# Substitutions in a nanobody against a SnoaL-like protein

The target was a SnoaL-like domain-containing protein from Frankiaceae: MSSPVGRNDIVVGAGADPAGADTIVELLTLGLSAWTERDADRRRKILADCCAPDVVYVSPLGAATGLDQFTDLIGEVQRGYPGYRPVRTTAIDLHHRNARLEWAFRDSAGRTTLTGLDILVFSDEPLIVAMTAFFGPTPPIRYTYGSVGLPR

The starting nanobody was: QVQLVESGGGLVQAGGSLRLSCAASGSISSDNRMGWYRQAPGKERELVAAISSSGKTFYADSVKGRFTISRDNAKNTVYLQMNSLKPEDTAVYYCNFYDYGGRYGRSEGGRYWGKGTPVTVSS

Predicted complex (target, then binder):
């Protein structure tokens, strides 16, 4: 499925307004840029421009509530992955006020060291109110026939 | 508490211009977001434009290139310059102020709405 002419980085699904699509793209692009801003004060201002003041972020790296904790969490990630930056690797998939997208952390040589998926929830302003991230490929079903009496 | 005073609405012919303003007063933190929403009869309220305290702007697709949002941080006042007005822009325009509160909870934030200012664009 392709986006309308001139918009190929977002898919607008059920319950979402196509007229708001460019705003959502701008909001998420701004949010992603926070992950490359090394100055904590400037990073917090970026987050304030795209997130609700009580935003909740949860991932395998930890949890943060509010702009101050989220700013600090990103800083900890930056120190653990120096020189790495996230790149969005999928279109934004939007329905109602929920979005999903995937990303990769890439080092200075362009190597991918971590991938992930974000699920985001927006307010009607819009502002990001929640982010949940999962890291790595979606786990496959590891199912073998091992029970007595069950199909093999 | 935050109080909002809107002005600048009215009747204008298609192709014309209007400038809306909204001044916020009261206990205001430095982190905040101001904006304009509109509601036409029989429709839901929709975002028109928003601007953060750092000056980052967002616009509805329907108004891009015609409307400009700006703010004066010293006066805590937001402006909406509406050019090339169309009959479809007819609505009540509401100022919105979102106070993010103080850092680490030093002050409480809140969401505040103006009473609305009617804009009518005649053909």
């Amino acid at each position: 499925m392709s986006s309308p002419v001139g918009r190929n980085d977002i898919v607008v699904g059920a319950g979402a307004d196509p007229a708001g699509a460019d705003t959502i793209v701008e909001l998420l692009t701004l949010g992603l840029s926070a992950w490359t801003e090394r100055d904590a004060d400037r990073r917090r201002k970026i987050l304030a421009d795209c997130c609700a003041p009580d935003v909740v972020y949860v991932s395998p790296l930890g949890a943060a509530t509010g702009l101050d904790q989220f700013t600090d969490l990103i800083g900890e990630v930056q120190r653990g992955y120096p020189g790495y930056r996230p790149v969005r690797t999928t279109a934004i998939d939007l329905h109602h006020r929920n979005a999903r997208l995937e990303w990769a952390f890439r080092d200075s040589a362009g190597r991918t060291t971590l991938t992930g998926l974000d699920i985001l929830v927006f307010s009607d302003e819009p502002l990001i109110v929640a982010m949940t991230a999962f890291f790595g490929p979606t786990p496959p079903i590891r199912y073998t026939y091992g029970s007595v009496g069950l199909p093999r | 508490q935050v109080q909002l005073v809107e002005s600048g609405g009215g009747l204008v012919q298609a192709g014309g211009s209007l400038r809306l303003s909204c001044a916020a007063s009261g206990s205001i933190s430095s982190d905040n977001r101001m904006g304009w929403y509109r509601q036409a009869p029989g429709k839901e309220r929709e975002l028109v434009a928003a601007i953060s305290s750092s000056g980052k702007t967002f616009y509805a697709d329907s108004v891009k290139g015609r409307f400009t949002i700006s703010r004066d941080n010293a006066k805590n006042t937001v402006y909406l310059q509406m050019n090339s007005l169309k009959p479809e822009d007819t609505a009540v325009y509401y100022c919105n102020f979102y106070d993010y509160g103080g850092r680490y909870g030093r002050s409480e934030g809140g969401r505040y709405w103006g009473k609305g200012t009617p804009v009518t664009v005649s053909s």

The site combined helices bearing target Arg44, Ala48, Asp49 and Asp68 with loops bearing target Pro53, Glu125 and Leu127. The nanobody met it with its three complementarity-determining regions (CDRs) and some framework residues. Numbering is sequential along each chain, not by an antibody scheme.

All structures and effects on binding were computed, not measured. Each trial was compared with the parent sequence, the best design up to that point.

## Trial 1: Arg33Ser and Tyr104Phe

In CDR1, Arg33 hydrogen-bonded to the backbone of target Glu125 and Pro126 and lay against Leu127. In CDR3, Tyr104 rested on target Asp68 and made a backbone hydrogen bond to it. The pair sharply lowered predicted affinity and was discarded. No reliable binding geometry emerged. Serine probably could not span the distance that arginine had, although the lost tyrosine hydroxyl may also have mattered.

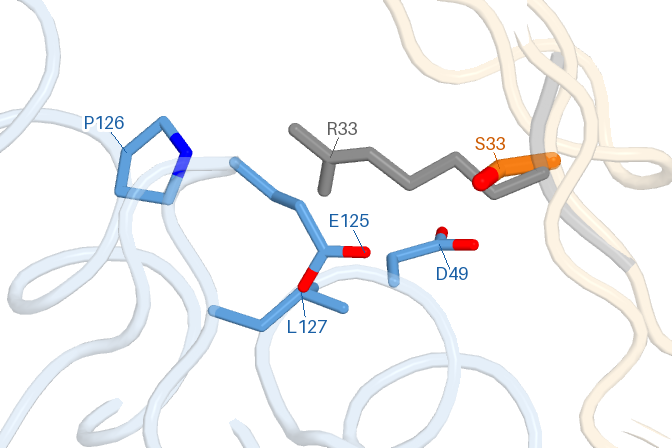
Arg33Ser, overlaid on the parent pose near target Glu125, Pro126 and Leu127, with the old side chain gray, the new one orange and target residues blue. The close-ups each come from a single predicted structure, whose polar contacts are dashed; the text counts only contacts that most of the models share.

## Trial 2: Tyr100Phe and Glu108Pro

In CDR3, Tyr100 packed against target Ala48, Pro53 and Leu67 and hydrogen-bonded to the Ala48 backbone. Glu108 had no lasting contact. Modelled binding came out stronger, and this variant became the parent sequence. Phe100 kept the packing without the hydrogen bond, while Pro108 stayed clear of the target. Phenylalanine may have suited the nonpolar patch, or proline may have stiffened the loop.

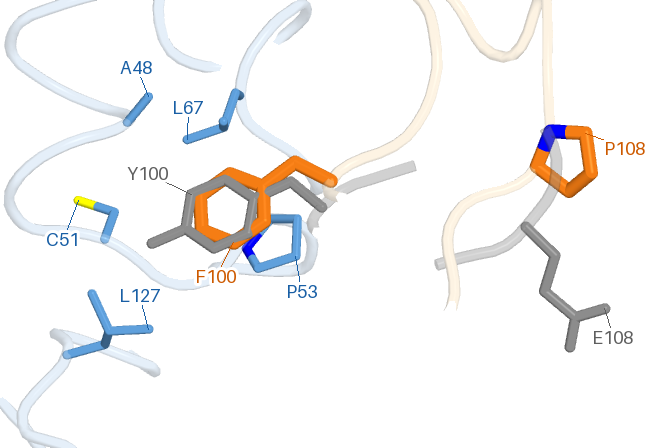
Tyr100Phe and Glu108Pro, with target Ala48, Pro53 and Leu67.

## Trial 3: Lys56Tyr and Phe58Val

In CDR2, Lys56 now formed a salt bridge with target Glu26 and touched Asp49. Phe58 covered target Thr23, Leu27 and Pro126. For predicted binding, the pair was highly detrimental and was dropped. The complex could not be modelled with confidence. Removing a positive charge between two carboxylates and shrinking a packing side chain were both plausible causes.

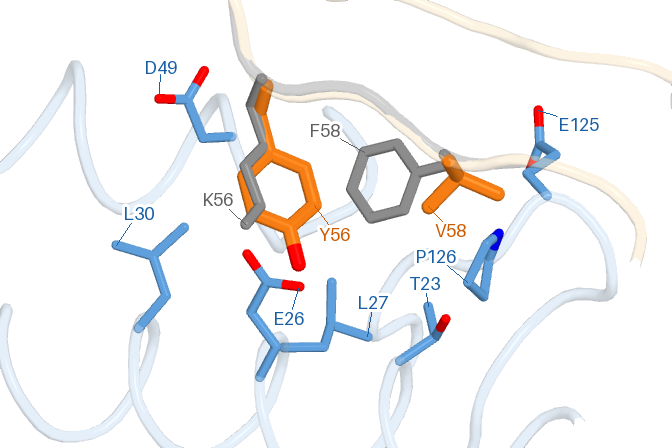
Lys56Tyr and Phe58Val, overlaid on the parent pose near target Thr23, Glu26 and Asp49.

## Trial 4: Ser52His and Lys56Asn

In CDR2, Ser52 hydrogen-bonded to target Asp49, and Lys56 paired with target Glu26. The computed outcome was a steep decline, so the parent sequence stood. The variant had no dependable pose. Histidine may have crowded the aspartate, and asparagine lacked lysine's reach and charge.

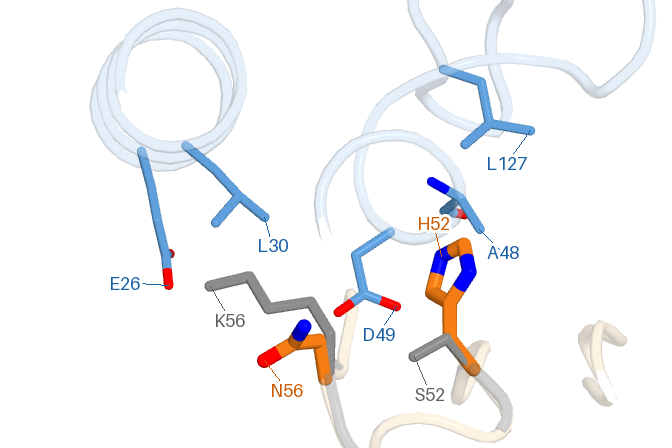
Ser52His and Lys56Asn, overlaid on the parent pose near target Glu26 and Asp49.

## Trial 5: Lys56Arg and Tyr98Trp

Lys56 lay against target Glu26 and Asp49, while Tyr98 in CDR3 packed on target Pro53 and Leu127. These substitutions seemed to help predicted binding and were carried forward. Arg56 retained the salt bridge, reached target Leu30 and hydrogen-bonded to the Asp49 backbone. Trp98 extended its packing to target Glu125, which also gained a hydrogen bond from framework Tyr37. Both larger side chains probably filled more of the interface while preserving their chemistry, though neither was tested alone.

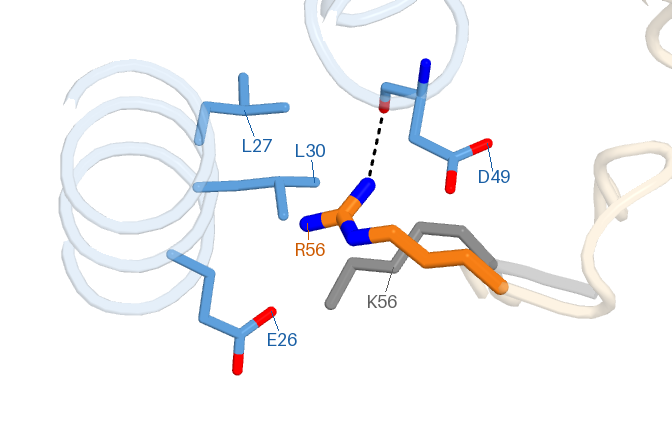
Lys56Arg, with target Glu26, Leu30 and Asp49.

## Trial 6: Arg33Trp and Ser54Glu

Arg33 held the backbone of target Glu125, and Ser54 in CDR2 hydrogen-bonded to target Asp49. The substitutions greatly reduced predicted affinity and were rejected. No trustworthy pose was found. Glutamate probably repelled Asp49, while tryptophan removed a positive charge beside an acidic loop.

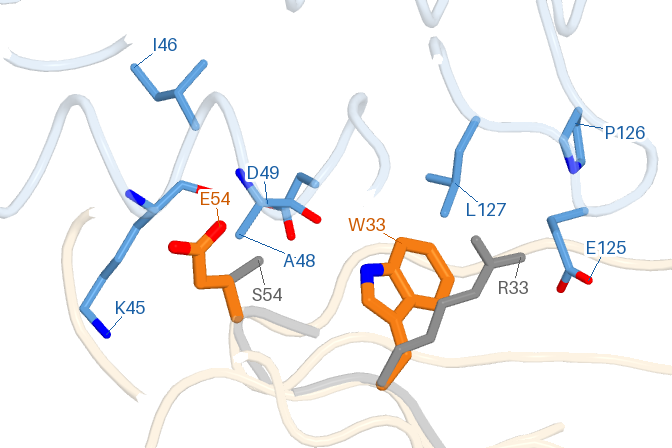
Arg33Trp and Ser54Glu, overlaid on the parent pose near target Asp49 and Glu125.

## Trial 7: Ser54Tyr, Gly102Gln and Arg103Asn

Ser54 bonded to target Asp49. In CDR3, Gly102 grazed target Arg44 and Asp68, and Arg103 formed salt bridges with target Asp41 and Asp68 despite lying near the like charge of Arg44. Modelled binding came out far weaker, leaving the parent sequence in place. Tyr54 rested on target Lys45 without the hydrogen bond. Gln102 packed on target Asp68, which Asn103 only brushed. The new packing apparently did not repay the lost polar contacts.

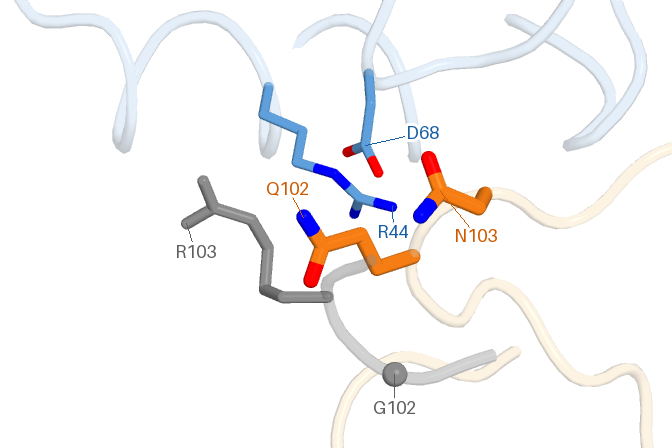
Gly102Gln and Arg103Asn near target Arg44 and Asp68, with the parent overlaid on the new pose.

## Trial 8: Ser30Asp and Phe100Lys

Ser30 in CDR1 skimmed target Lys45, and Phe100 sat on target Ala48, Pro53 and Leu67. The pair was strongly detrimental to predicted binding and was not kept. Asp30 remained peripheral. Lys100 hydrogen-bonded to the backbone of target Ala48 and Cys51 but retained packing only with Pro53, and binder Arg56 lost its salt bridge. A flexible, charged side chain was probably a poor replacement for a ring on this nonpolar patch.

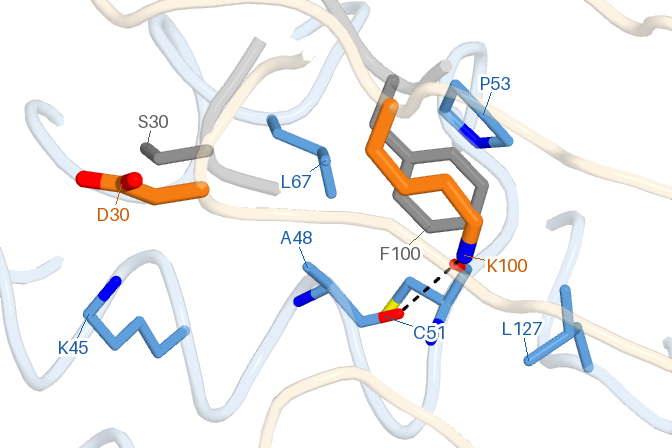
Ser30Asp and Phe100Lys, with target Lys45, Ala48, Cys51 and Pro53.

## Trial 9: Asp31Tyr and Arg33Lys

In CDR1, Asp31 formed salt bridges with target Arg44 and Lys45, while Arg33 engaged target Glu125 and Leu127. The result was a large decline in computed binding, and the variant was set aside. Tyr31 packed against both basic residues but could not pair with their charges. Lys33 lost the backbone hydrogen bond and scarcely reached target Leu127, suggesting that charge alone did not reproduce arginine's role.

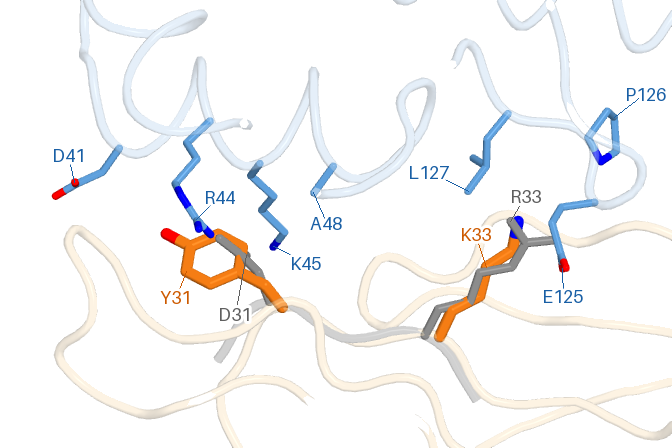
Asp31Tyr and Arg33Lys, with target Arg44, Lys45, Glu125 and Leu127.

## Trial 10: Arg103Tyr and Tyr104Lys

Arg103 bridged target Asp41 and Asp68 beside Arg44. Tyr104 packed on and hydrogen-bonded to target Asp68 and Asp72. The change seemed to do little to predicted binding, and the parent sequence was retained. Tyr103 spread across target Ala40, Asp41, Arg44, Asp68 and Thr71 and hydrogen-bonded to Asp72. Lys104 kept only the backbone bond to target Asp68. Broader packing and relief of charge repulsion may have balanced the lost contacts.

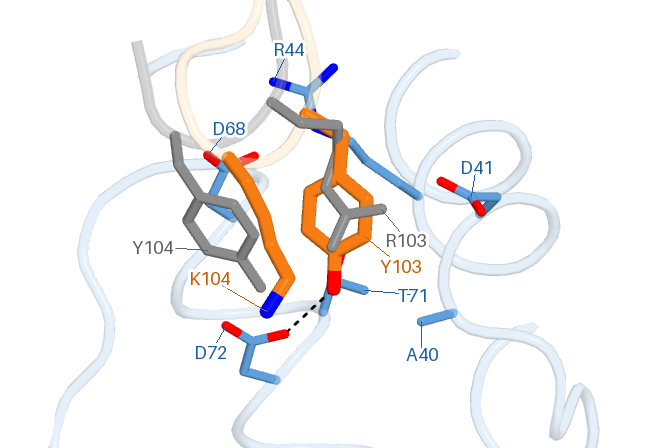
Arg103Tyr and Tyr104Lys, with target Arg44, Asp68, Thr71 and Asp72.

## Trial 11: Asp31Ile, Ser52Thr and Ser54His

Asp31 paired with target Arg44 and Lys45, and both serines hydrogen-bonded to target Asp49. The three substitutions lowered predicted affinity and were discarded. Ile31 made no steady contact. Thr52 touched target Asp49 without a hydrogen bond, whereas His54 kept one and also packed on target Lys45. The missing salt bridges and hydrogen bond were the likely costs.

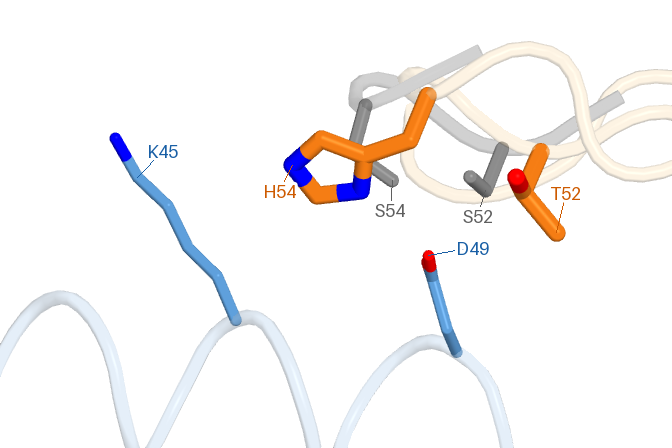
Ser52Thr and Ser54His, with target Lys45 and Asp49.

## Trial 12: Gly102Thr, Arg103Tyr and Tyr104Lys

Gly102 lay at the fringe of target Arg44 and Asp68, Arg103 paired with target Asp41 and Asp68, and Tyr104 contacted target Asp68 and Asp72. Modelled binding came out stronger, making this the new parent sequence. Tyr103 packed much as in trial 10, but Lys104 now formed a salt bridge with target Asp72. Only Gly102Thr distinguished the two trials, so it made the difference in this background. Because Thr102 hardly met the target, it may have acted by restraining the loop and positioning its neighbors.

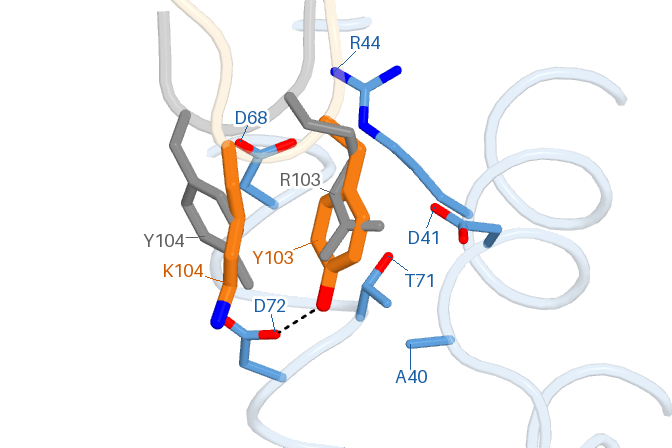
Arg103Tyr and Tyr104Lys, with target Ala40, Arg44, Asp68 and Asp72.

## Trial 13: Phe100Leu, Tyr103Phe and Arg111Asp

Phe100 covered the patch around target Pro53, Tyr103 hydrogen-bonded to target Asp72, and Arg111 in CDR3 formed a salt bridge with target Glu125. The combination was severely detrimental to predicted binding and was rejected. Its placement on the target was uncertain. Charge reversal beside target Glu125 was a likely cause, but the loss of a ring at position 100 and a hydroxyl at 103 could have contributed.

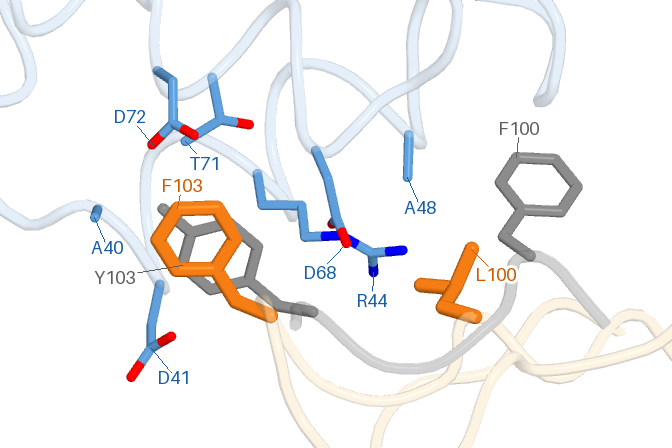
Phe100Leu and Tyr103Phe, with target Arg44, Ala48 and Asp72.

## Trial 14: Phe58Leu and Arg111Thr

Phe58 packed on target Thr23 and Pro126, and Arg111 paired with target Glu125. Computed binding declined steeply, so the parent sequence stayed. No convincing pose was obtained. Leucine offered less surface and threonine no charge, which may have loosened two neighboring holds on the same target loop.

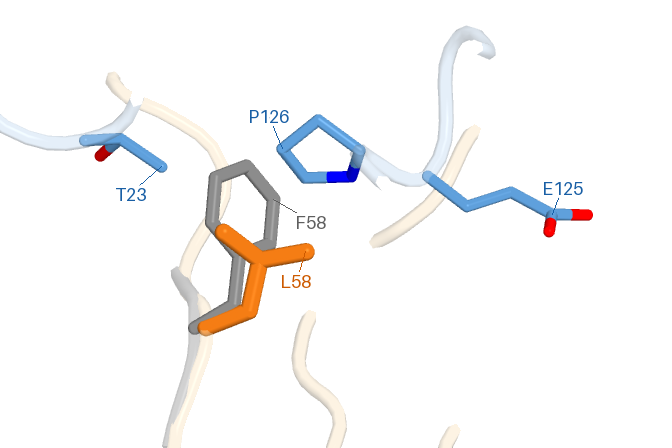
Phe58Leu, overlaid on the parent pose near target Thr23, Glu125 and Pro126.

## Trial 15: Ser30Phe, Ser52Gly and Ser54Ile

Ser30 lightly touched target Lys45. Ser52 and Ser54 hydrogen-bonded to target Asp49, with Ser54 also resting on Lys45. The substitutions seemed to hurt predicted binding and were dropped. Phe30 stayed peripheral, and Gly52 had almost no contact. Ile54 packed on target Lys45, Ile46 and Asp49, and the backbones of binder Ser53 and Ile54 bonded to Asp49. These bonds perhaps replaced the serine hydroxyls only in part.

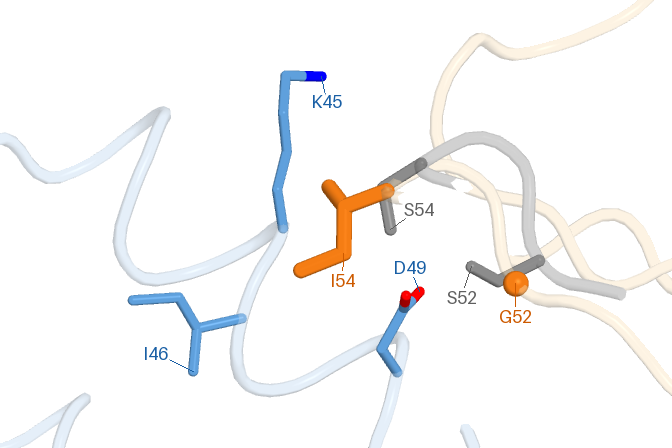
Ser52Gly and Ser54Ile, with target Lys45, Ile46 and Asp49.

## Trial 16: Phe100Tyr and Arg111Leu

Phe100 packed on target Ala48, Pro53 and Leu67 and made a backbone hydrogen bond to target Arg44. Arg111 paired with target Glu125. The substitutions markedly lowered predicted affinity and were not kept. Tyr100 preserved phenylalanine's contacts, whereas Leu111 lost touch with the target. The broken salt bridge was the likelier cause, although the restored hydroxyl may have added a cost.

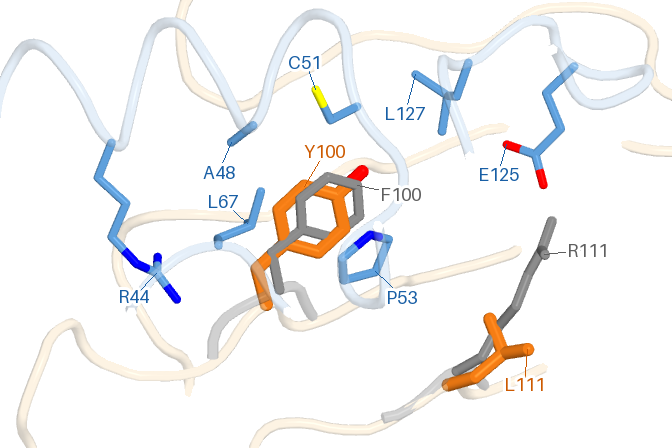
Phe100Tyr and Arg111Leu, with target Ala48, Pro53, Leu67 and Glu125.

## The final design

The best design came from trial 12 and carried Lys56Arg, Tyr98Trp, Tyr100Phe, Gly102Thr, Arg103Tyr, Tyr104Lys and Glu108Pro. Its interface was modelled with confidence, and its predicted binding was far better than at the start.

Its sequence was: QVQLVESGGGLVQAGGSLRLSCAASGSISSDNRMGWYRQAPGKERELVAAISSSGRTFYADSVKGRFTISRDNAKNTVYLQMNSLKPEDTAVYYCNFWDFGTYKGRSPGGRYWGKGTPVTVSS

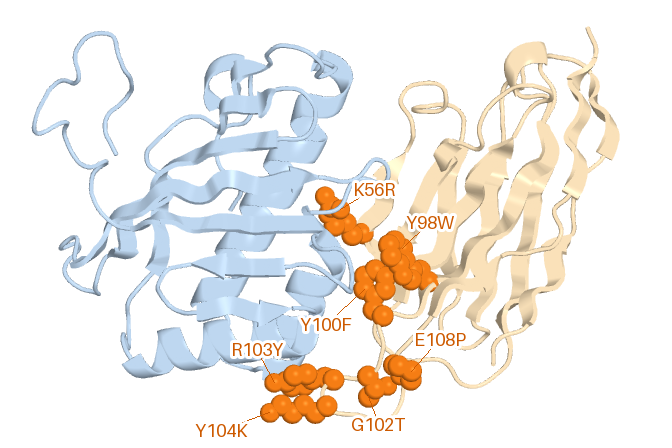
The final complex, with the target pale blue, the binder pale orange and the substituted side chains as orange spheres.

## What the target asks of a binder

Because substitutions were made in groups, most single-position preferences remain inferences. The predictions favored aromatic side chains for packing: Phe100 on target Ala48, Pro53 and Leu67, Trp98 on target Pro53 and Leu127, and Phe58 on target Thr23 and Pro126.

Around these, they favored matched polar groups. Binder Arg33 and Arg111 held target Glu125, Asp31 paired with target Arg44 and Lys45, and Ser52 and Ser54 supplied small hydrogen-bond donors to target Asp49. Position 56 suited a long, basic side chain, although in the final model Arg56 packed on target Leu30 and Asp49 without its salt bridge to Glu26. Tyr103 and Lys104, both reaching target Asp72, gave a gain only when joined by Thr102.

The predictions argued against replacing Asp31, Arg33 or Arg111, shrinking Phe58, putting a charge at position 100, removing the serines at 52 and 54, or placing acidic side chains beside target Asp49 or Glu125.